# A nanobody against a bacterial YkgJ family protein

The target was a bacterial cysteine cluster protein of the YkgJ family, and the sequence used may represent a single domain of it. The site took in an acidic helix, a neighbouring loop and further helical surface toward the C-terminus. The binder was a nanobody of 122 residues.

Target sequence: MPNPPPAAEEQTTWYGAGLSFACTACGGCCTGPPGYVWYDDEEEQALADHFGLSRFDFRQKYAKRKHGRWTLDEVRRGRDHDCVFLVRDERGHGKCGVYALRPTQCRTWPFWASNLKTERSWREAAAHCPGMKVPGEPGGNFVPAADIRVTAASNPPGL

Starting binder: QVQLAESGGGLVQAGGSLRLSCAASGRTSSLFAMGWFRQAPGKERDFVAGILLETGFTYYADSVKGRFTITRDNYKNTLYLQMDSLKPEDTAVYYCKGKYGIGSGILEPYVWGQGTLVTVSS

The predicted pose of the binder on its target:
């Protein structure tokens, strides 16, 4: 019997028709349980320059060393752990204080492997991110499945 | 896709100046950032300078601040690195790098040029 033809990636994924997303800048992805925001040397230099710091001083003030890598620090707020750069306004609305300088990991939300694993995973993340649209829901900006896979592949490992 | 081609390298005396160019061609609107990296013999490739294309925000390695200036000519799709007050430790192959934007449809996160050699003699 001949081997079956290779399946197209769109045919083998639950999001083969694409997904819709538009960030509302709510800051929800910058808080919650303890986590890591990994960044590289170029991203560190950009952030350091933004604050007028050397890379060394930036690390001392805004970062921590974990698993042989640098991650952004967190500030504990009750049960939540806020990214060091989450800023809240007078009404309590959060936003990233360095939005244009976000590390790649933050630029690719919600297209992380953990959110894309199943439709259930996506729906669970969408409960906490108003910019994420579940399949069939109107709104957001449409992203084809091929672009979703490229975006997810640009992340640091483990997301 | 995007292709990057560096030029302007050469031999220069310490204290001198050079201007590197990086001509970008192809789907250049797919880039959100560009930058310069350098690699000295036997060393790792190091960041030199970068620019965010949407805002024009520039940032520099500490070792080159005040001596190097990154600029971009949007009409020519060309990135420049003006290198002043050159030192022997600036000797390296200089590479142009582009970072692709989210949703670009391009399978790689970055594109590199071929490199241009800068030699600073004492």
């Amino acid at each position: 019997m001949p081997n079956p033809p290779p399946a197209a990636e769109e045919q083998t994924t639950w999001y083969g028709a694409g997904l819709s997303f538009a960030c509302t800048a709510c800051g929800g992805c910058c808080t919650g349980p303890p986590g890591y925001v990994w960044y590289d040397d170029e991203e560190e230099q950009a952030l350091a320059d933004h604050f007028g710091l050397s890379r060394f001083d930036f690390r001392q003030k805004y970062a921590k060393r974990k698993h042989g890598r640098w991650t952004l620090d967190e500030v504990r707020r009750g049960r939540d752990h806020d990214c060091v750069f989450l800023v809240r306004d007078e009404r309590g609305h959060g936003k990233c204080g360095v939005y244009a300088l976000r590390p790649t990991q933050c630029r690719t939300w919600p297209f992380w492997a953990s959110n894309l694993k199943t439709e259930r995973s996506w729906r669970e993340a969408a409960a906490h991110c108003p910019g994420m649209k579940v399949p069939g829901e109107p709104g957001g900006n449409f992203v084809p499945a091929a672009d979703i896979r490229v975006t997810a592949a640009s992340n640091p490992p483990g997301l | 896709q995007v292709q990057l081609a560096e030029s302007g390298g050469g031999l220069v005396q310490a204290g001198g100046s050079l201007r590197l160019s990086c001509a970008a061609s192809g789907r250049t609107s797919s880039l959100f950032a560009m930058g310069w990296f350098r690699q000295a013999p036997g060393k790792e490739r190091d960041f030199v300078a970068g620019i965010l294309l949407e805002t024009g925000f520039t940032y520099y390695a500490d070792s080159v601040k005040g001596r190097f200036t990154i600029t971009r000519d949007n009409y020519k799709n060309t990135l420049y690195l003006q290198m002043d007050s050159l030192k022997p430790e600036d000797t390296a192959v200089y590479y142009c790098k582009g970072k692709y934007g989210i949703g670009s449809g391009i399978l790689e996160p970055y594109v590199w040029g071929q490199g241009t050699l800068v030699t600073v003699s004492s």

All structures were modelled and each outcome rests on a computed score for the interface, so nothing here was measured. Residues are numbered sequentially along each chain, not by an antibody scheme. A script chose the changes and applied them to the best design so far, called the incumbent.

In the starting model, binder F47, Y59 and Y60 lay along the target's acidic helix, while binder K65 and K97 formed salt bridges with target D49 and E42, respectively. Binder F57 rested on target H50 and L101, and binder F32 on target R107. From CDR3, I102, G105 and L107 reached the target stretch from D147 to T151.

## CDR2 and the acidic helix

The first design, Y59R, was predicted to weaken binding greatly. In CDR2, Y59 had lain across target E42, Q45, A46 and D49 and made a hydrogen bond to E42. Arginine might seem suited to these acidic neighbours, but the model could not place the variant with confidence. A flexible, charged chain was probably a poor substitute for a flat ring against the helix.

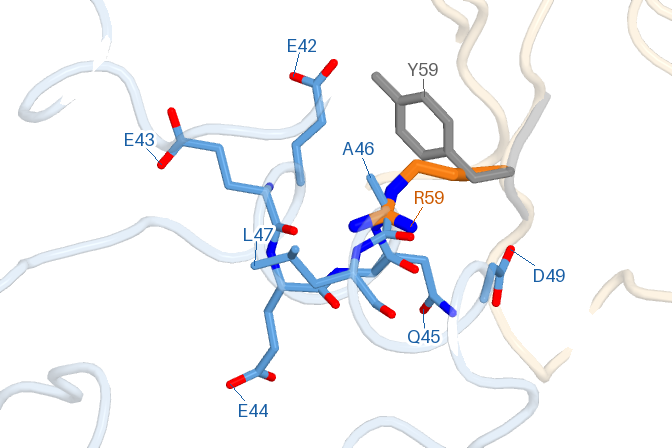
Y59R laid onto the earlier pose near target E42, Q45, A46 and D49, with the old side chain gray, the new one orange and the target's residues blue. Dashes in these pictures mark polar contacts in a single prediction; the description keeps to bonds found in a majority of the models.

Y59E also brought a large predicted loss, again without a reliable pose. Glutamate removed the ring and would have put a negative charge between target E42 and D49. Since both signs of charge fared badly, the position seemed to depend on tyrosine's shape and hydroxyl.

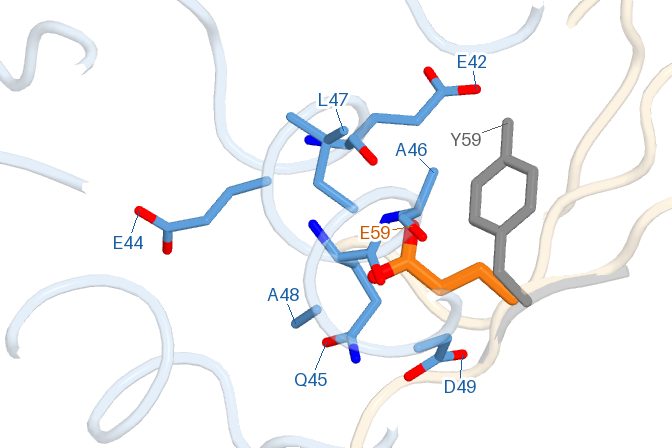
Y59E laid onto the earlier pose beside target E42, Q45, A46 and D49.

Y59V/K97T was far inferior by the score and had no dependable placement. Valine offered less surface to the helix and no hydroxyl, while threonine in CDR3 could not reproduce the salt bridge from K97 to target E42. Both changes removed a partner of E42, and their effects could not be separated. The starting design remained the incumbent.

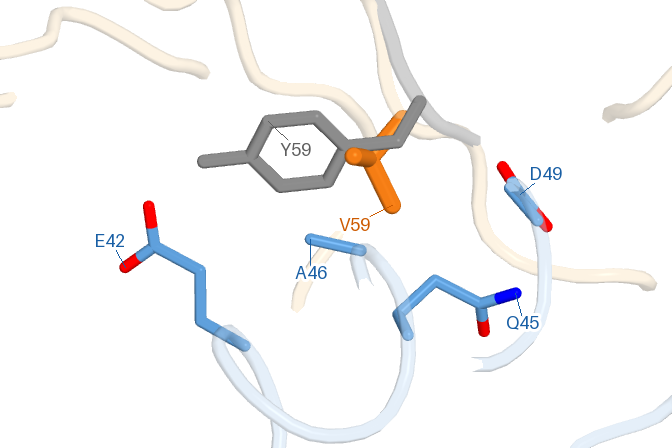
Y59V laid onto the earlier pose, with target E42, Q45, A46 and D49.

## CDR3 and its surroundings

G103Y was predicted to boost binding and became the incumbent. The CDR3 glycine had only grazed target D147, whereas the tyrosine packed against target F111 and V143. Binder L52 also settled onto target L101, and a backbone hydrogen bond from binder I102 to target T151 appeared as the one from binder G105 to target D147 was lost. The likely benefit was a large ring covering hydrophobic surface that glycine could not reach.

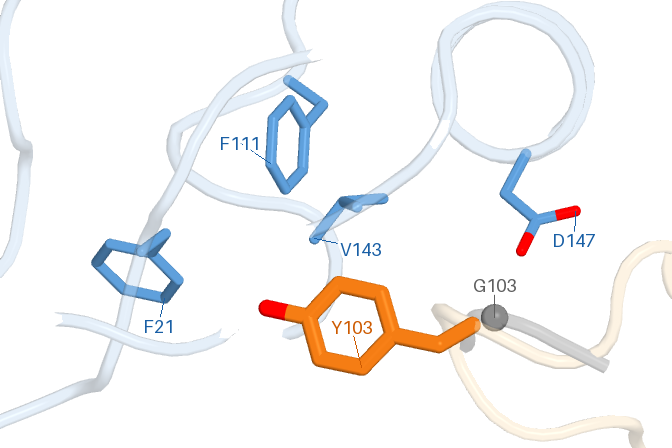
G103Y among target F21, F111, V143 and D147.

With F32Y/K97G/K99Y/Y103V, predicted affinity was much lower. In the incumbent, both K97 and K99 of CDR3 formed salt bridges with target E42, and this design removed both charges. It also shrank the ring on target F111 and V143 to a valine and added a hydroxyl to the CDR1 ring on target R107. No trustworthy pose emerged, and no single change could be blamed.

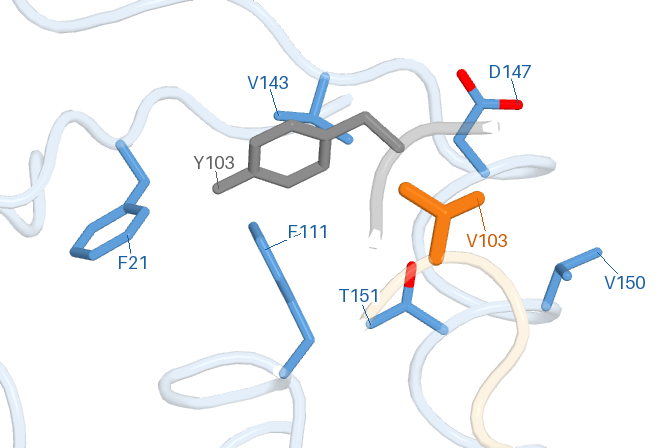
Y103V laid onto the earlier pose near target F21, F111, V143 and D147.

K97S on its own was predicted to diminish binding sharply, leaving the binder's position uncertain. Serine is short and neutral, so it could not replace the salt bridge to target E42. K99 was still present, which suggested that it could not compensate for K97.

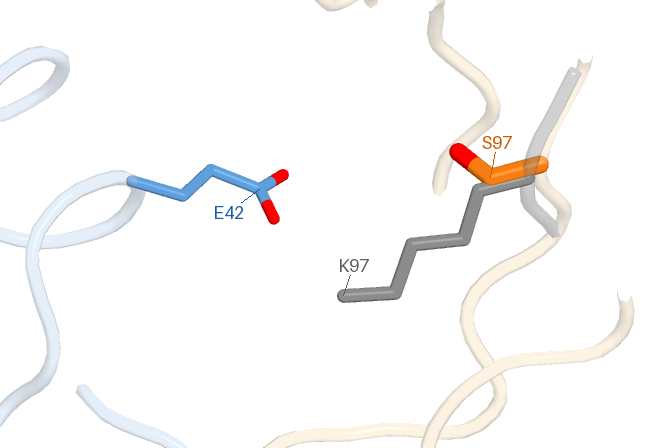
K97S laid onto the earlier pose opposite target E42.

L52G/I106T/P109V/Y110T gave a large predicted loss and no credible complex. L52 of CDR2 had packed on target A100 and L101, a contact that glycine has no side chain to make. The CDR3 residues had been peripheral, with I106 brushing target V150, P109 near target S154, and Y110 near target D40 and T104. Losing the leucine was a plausible cause, although the other changes could have altered the shape of CDR3.

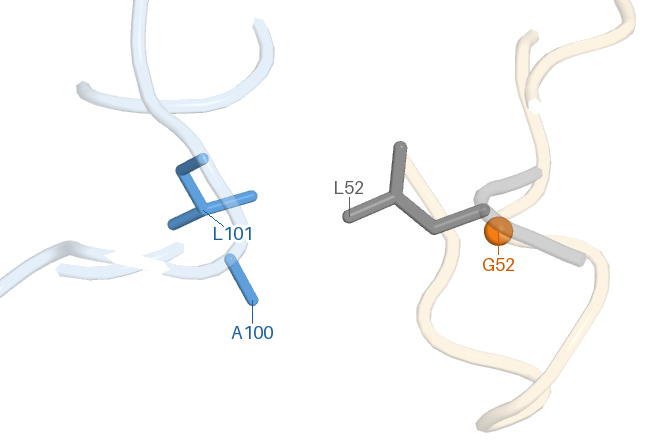
L52G laid onto the earlier pose, with target A100 and L101.

## CDR2 beside target L101

By the score, L52Y/F57L/Y103L/G105H was far inferior, and its pose was unresolved. In CDR2 it enlarged the residue on target A100 and L101 and removed the ring that had covered target A46, D49, H50 and L101. In CDR3 it replaced the ring on target F111 and V143 and added bulk at a glycine near target D147. Keeping the side chains largely hydrophobic did not appear to be enough.

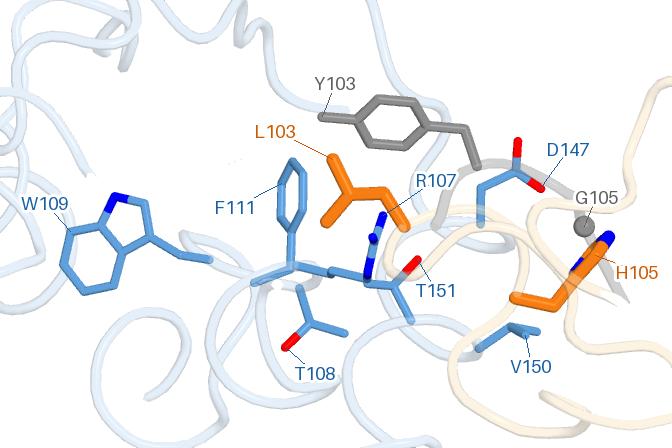
Y103L and G105H laid onto the earlier pose near target R107, F111, D147 and T151.

L52R/F57H/I106N/Y110L was predicted to weaken binding severely, with no convincing placement. Both CDR2 residues that had packed on target L101 became more polar, which may have been a poor match for its nonpolar side chain. I106 and Y110 had made only marginal contact, though the changes there could not be cleared of a role.

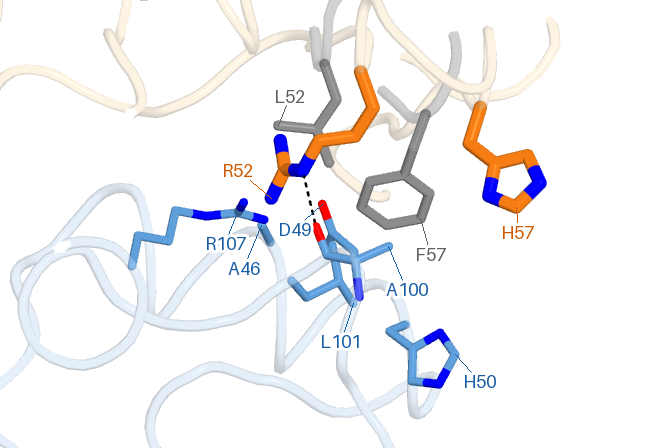
L52R and F57H with target A46, D49, H50, A100 and L101.

The single change F57M produced a large predicted loss, and the model again failed to settle on a pose. Methionine is hydrophobic and of similar size, but it is flexible and has no flat face. The phenyl ring probably fitted better across target A46, D49, H50 and L101. The G103Y design stayed the incumbent.

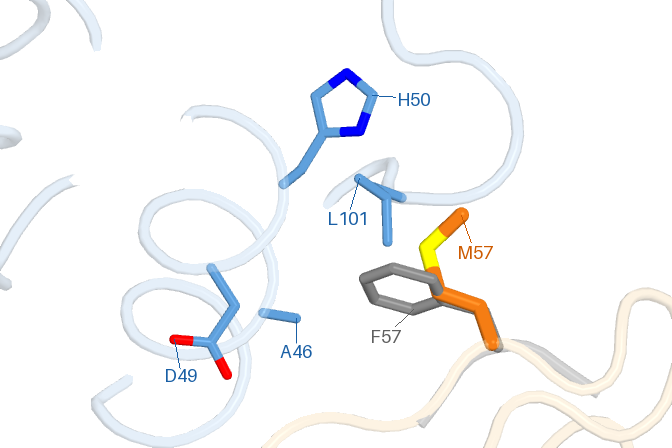
F57M beside target A46, D49, H50 and L101.

## CDR1 and CDR3 around target R107 and F111

Predicted affinity was lower for G105M/I106F/L107N/Y110R. Binder M105 packed on target D147 and binder R110 made a hydrogen bond to target T104, while binder F106 only skimmed target V150, as isoleucine had. Position 107 traded a leucine against target V150 for an asparagine against target S154. Elsewhere, binder K99 gained a salt bridge to target E43, and binder D62 no longer sat close to the like charge of target D49. These mostly favorable contacts did not explain the loss, although giving up the leucine's hydrophobic packing may have contributed.

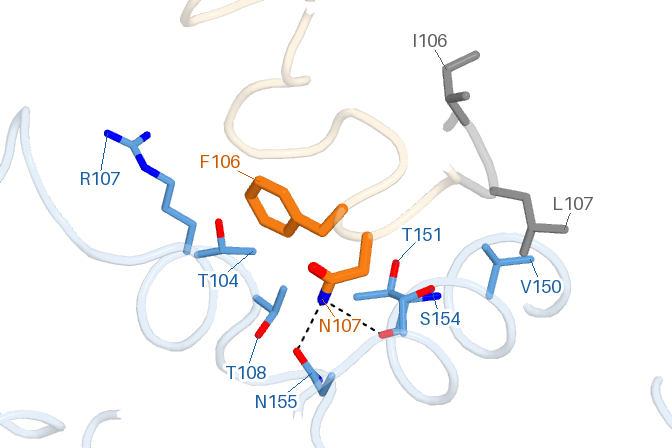
L107N and I106F, with the old binder laid onto the new pose, near target R107, V150, T151 and S154.

F32Y/P109I was superior by the score and replaced the incumbent. In CDR1, Y32 packed on target R107 just as phenylalanine had. In CDR3, I109 packed on target S154, which proline had hardly reached. Binder Y103 gained a hydrogen bond to the backbone of target W109, while binder I102 lost its backbone bond to target T151. Removing proline may have let the loop adjust, but neither change was tested alone.

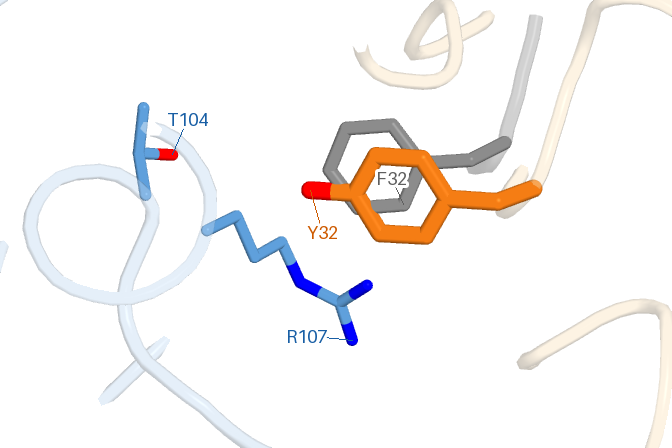
F32Y next to target T104 and R107.

A33N/G101T/S104G/I106T was predicted to strengthen binding, and all of its changes were carried forward. The pose shifted. Binder I106 had lacked a steady contact, but T106 packed on target F21, F111 and V143 and made hydrogen bonds to target N141 and the backbone of F21. Threonine's methyl group and hydroxyl appeared to suit a hydrophobic patch with polar edges.

The other new residues touched little: N33 in CDR1 grazed target E42, G104 grazed target N141, and T101 had no steady partner. Binder Y103 moved off target F21 and onto P144 and D147, with a hydrogen bond to D147. Binder L52 lost target A100, and binder I102 lost target R107. T106 made the most visible new contacts, but the gain belonged to the whole set, since exchanging glycines can reshape a loop.

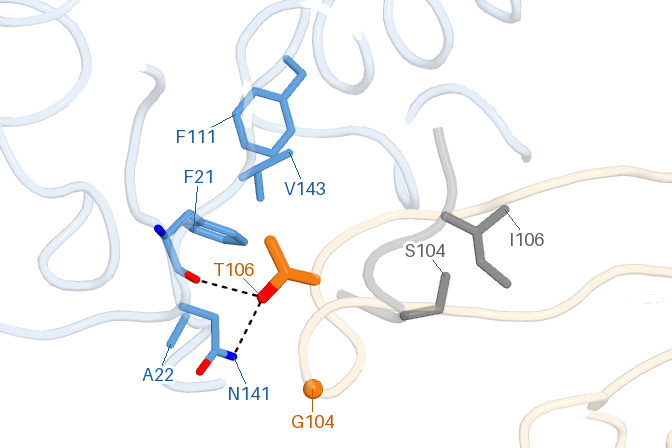
I106T and S104G, with the old binder laid onto the new pose, near target F21, A22, F111, N141 and V143.

## The aromatic side chains of CDR2 and CDR3

Y59E, applied to this incumbent, was predicted to diminish binding greatly and yielded no reliable pose. Y59 had kept its hydrogen bond to target E42 and its packing along the helix through the shift. The remodelled CDR3 apparently could not offset an acid in its place.

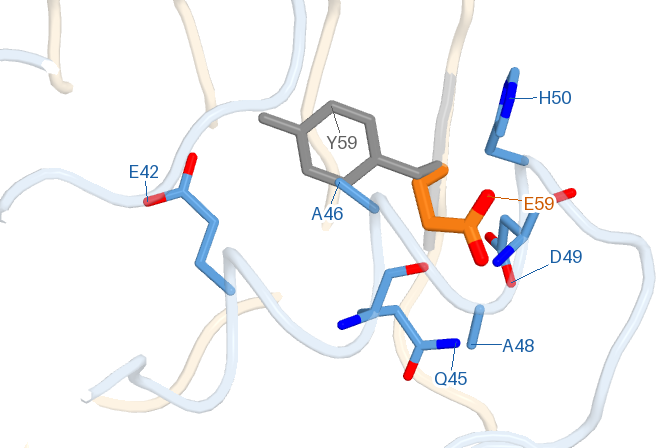
Y59E laid onto the earlier pose against target E42, Q45, A46, D49 and H50.

Y103L was inferior by the score. The tyrosine had packed on target V143, P144 and D147, with a hydrogen bond to D147 and another from its backbone to target N141. Leucine kept only the packing on V143. Although binder L52 regained target A100, binder T106 lost target V143 and its bond to the F21 backbone, and binder L107 lost target F111. The tyrosine therefore seemed to hold its neighbours in place as well as make its own contacts.

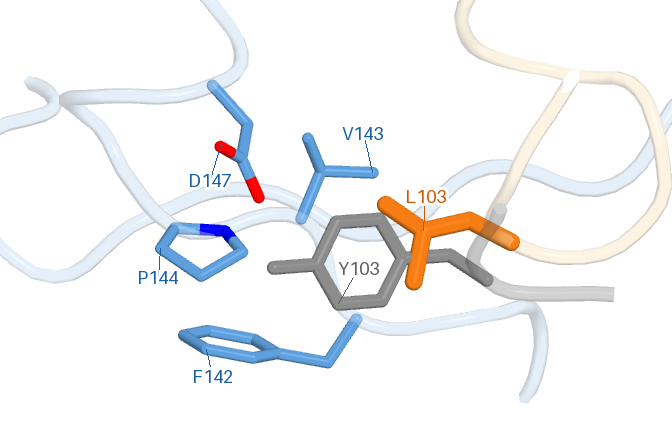
Y103L near target F142, V143, P144 and D147.

For L52M/F57M/Y103N/G104P, predicted affinity was far lower. Both methionines still packed on target L101, and M57 also covered target A46, D49 and H50, so the CDR2 contacts did not account for the drop. In CDR3, P104 grazed target N141 as glycine had, but N103 had no steady contact. Binder T106 lost its hydrogen bonds to target F21 and N141 and its packing on V143. This resembled Y103L, though the proline and the methionines could also have contributed.

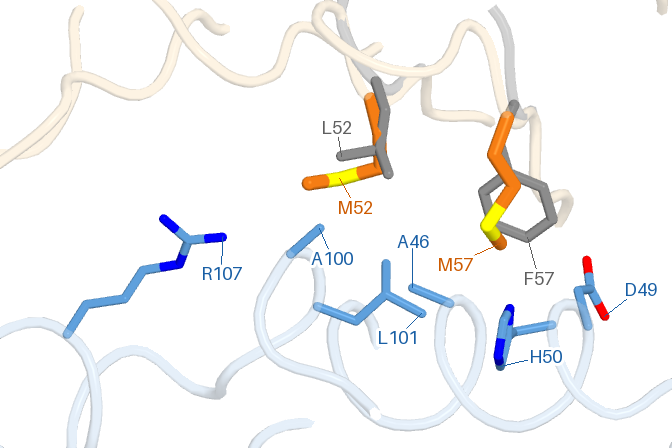
F57M and L52M with target A46, D49, H50, A100 and L101.

F57Y/Y110D resulted in a large predicted loss. Binder Y57 kept the packing on target D49, H50 and L101 and added hydrogen bonds to the backbone of target A46 and H50. Binder Y110 had by then been packing on target T104 and hydrogen bonding to it, whereas D110 made no steady contact. That lost contact was the more visible explanation, but a cost from burying the new hydroxyl at position 57 could not be excluded.

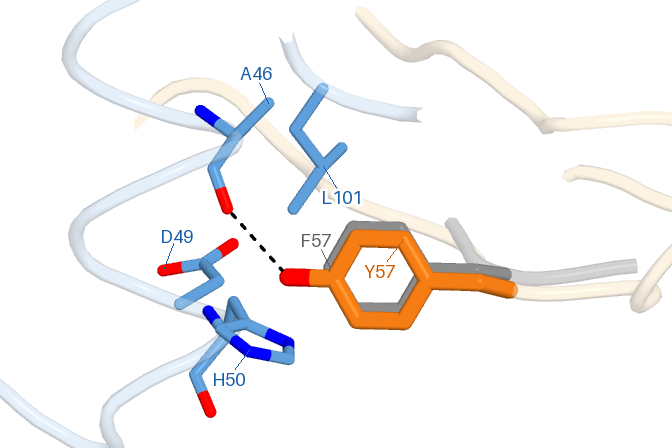
F57Y beside target A46, D49, H50 and L101.

## The whole interface

The best design was F32Y/A33N/G101T/G103Y/S104G/I106T/P109I. It was far superior to the start by the score, and its interface was modelled with confidence.

Final binder: QVQLAESGGGLVQAGGSLRLSCAASGRTSSLYNMGWFRQAPGKERDFVAGILLETGFTYYADSVKGRFTITRDNYKNTLYLQMDSLKPEDTAVYYCKGKYTIYGGTLEIYVWGQGTLVTVSS

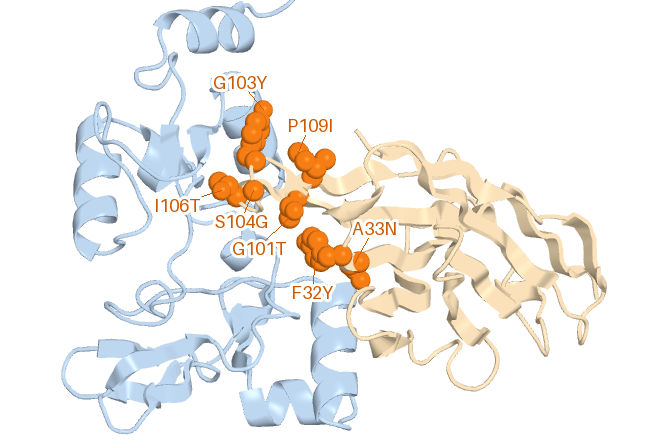
The final complex, with the target pale blue, the binder pale orange and the side chains that differ from the start as orange spheres.

Along the target's acidic helix, the predictions favored tyrosine at binder position 59, phenylalanine at 57 and lysine at 97, each supported by a single change. Binder K99 joined K97 at target E42, and binder K65 paired with target D49. Framework residues F37, F47 and Y60 completed this side, with binder L52 beside F57 on target L101.

On the patch around target F21, F111 and V143, the predictions favored tyrosine at binder position 103, whose ring and hydroxyl reached target P144 and D147. The best design also placed a small hydroxyl-bearing side chain, T106, and a hydrophobic one, L107, on this patch. Binder Y32 and E108 met target R107, the latter through a salt bridge, and binder Y110 bonded to target T104. Apart from Y103, these preferences were less certain, because none was tested alone.

The predictions argued against a charge of either sign at position 59, removing the lysine at 97, and replacing the ring at 57 or 103 with a nonaromatic side chain. They favored keeping the helix contacts intact while fitting CDR3 to the hydrophobic patch and its polar rim.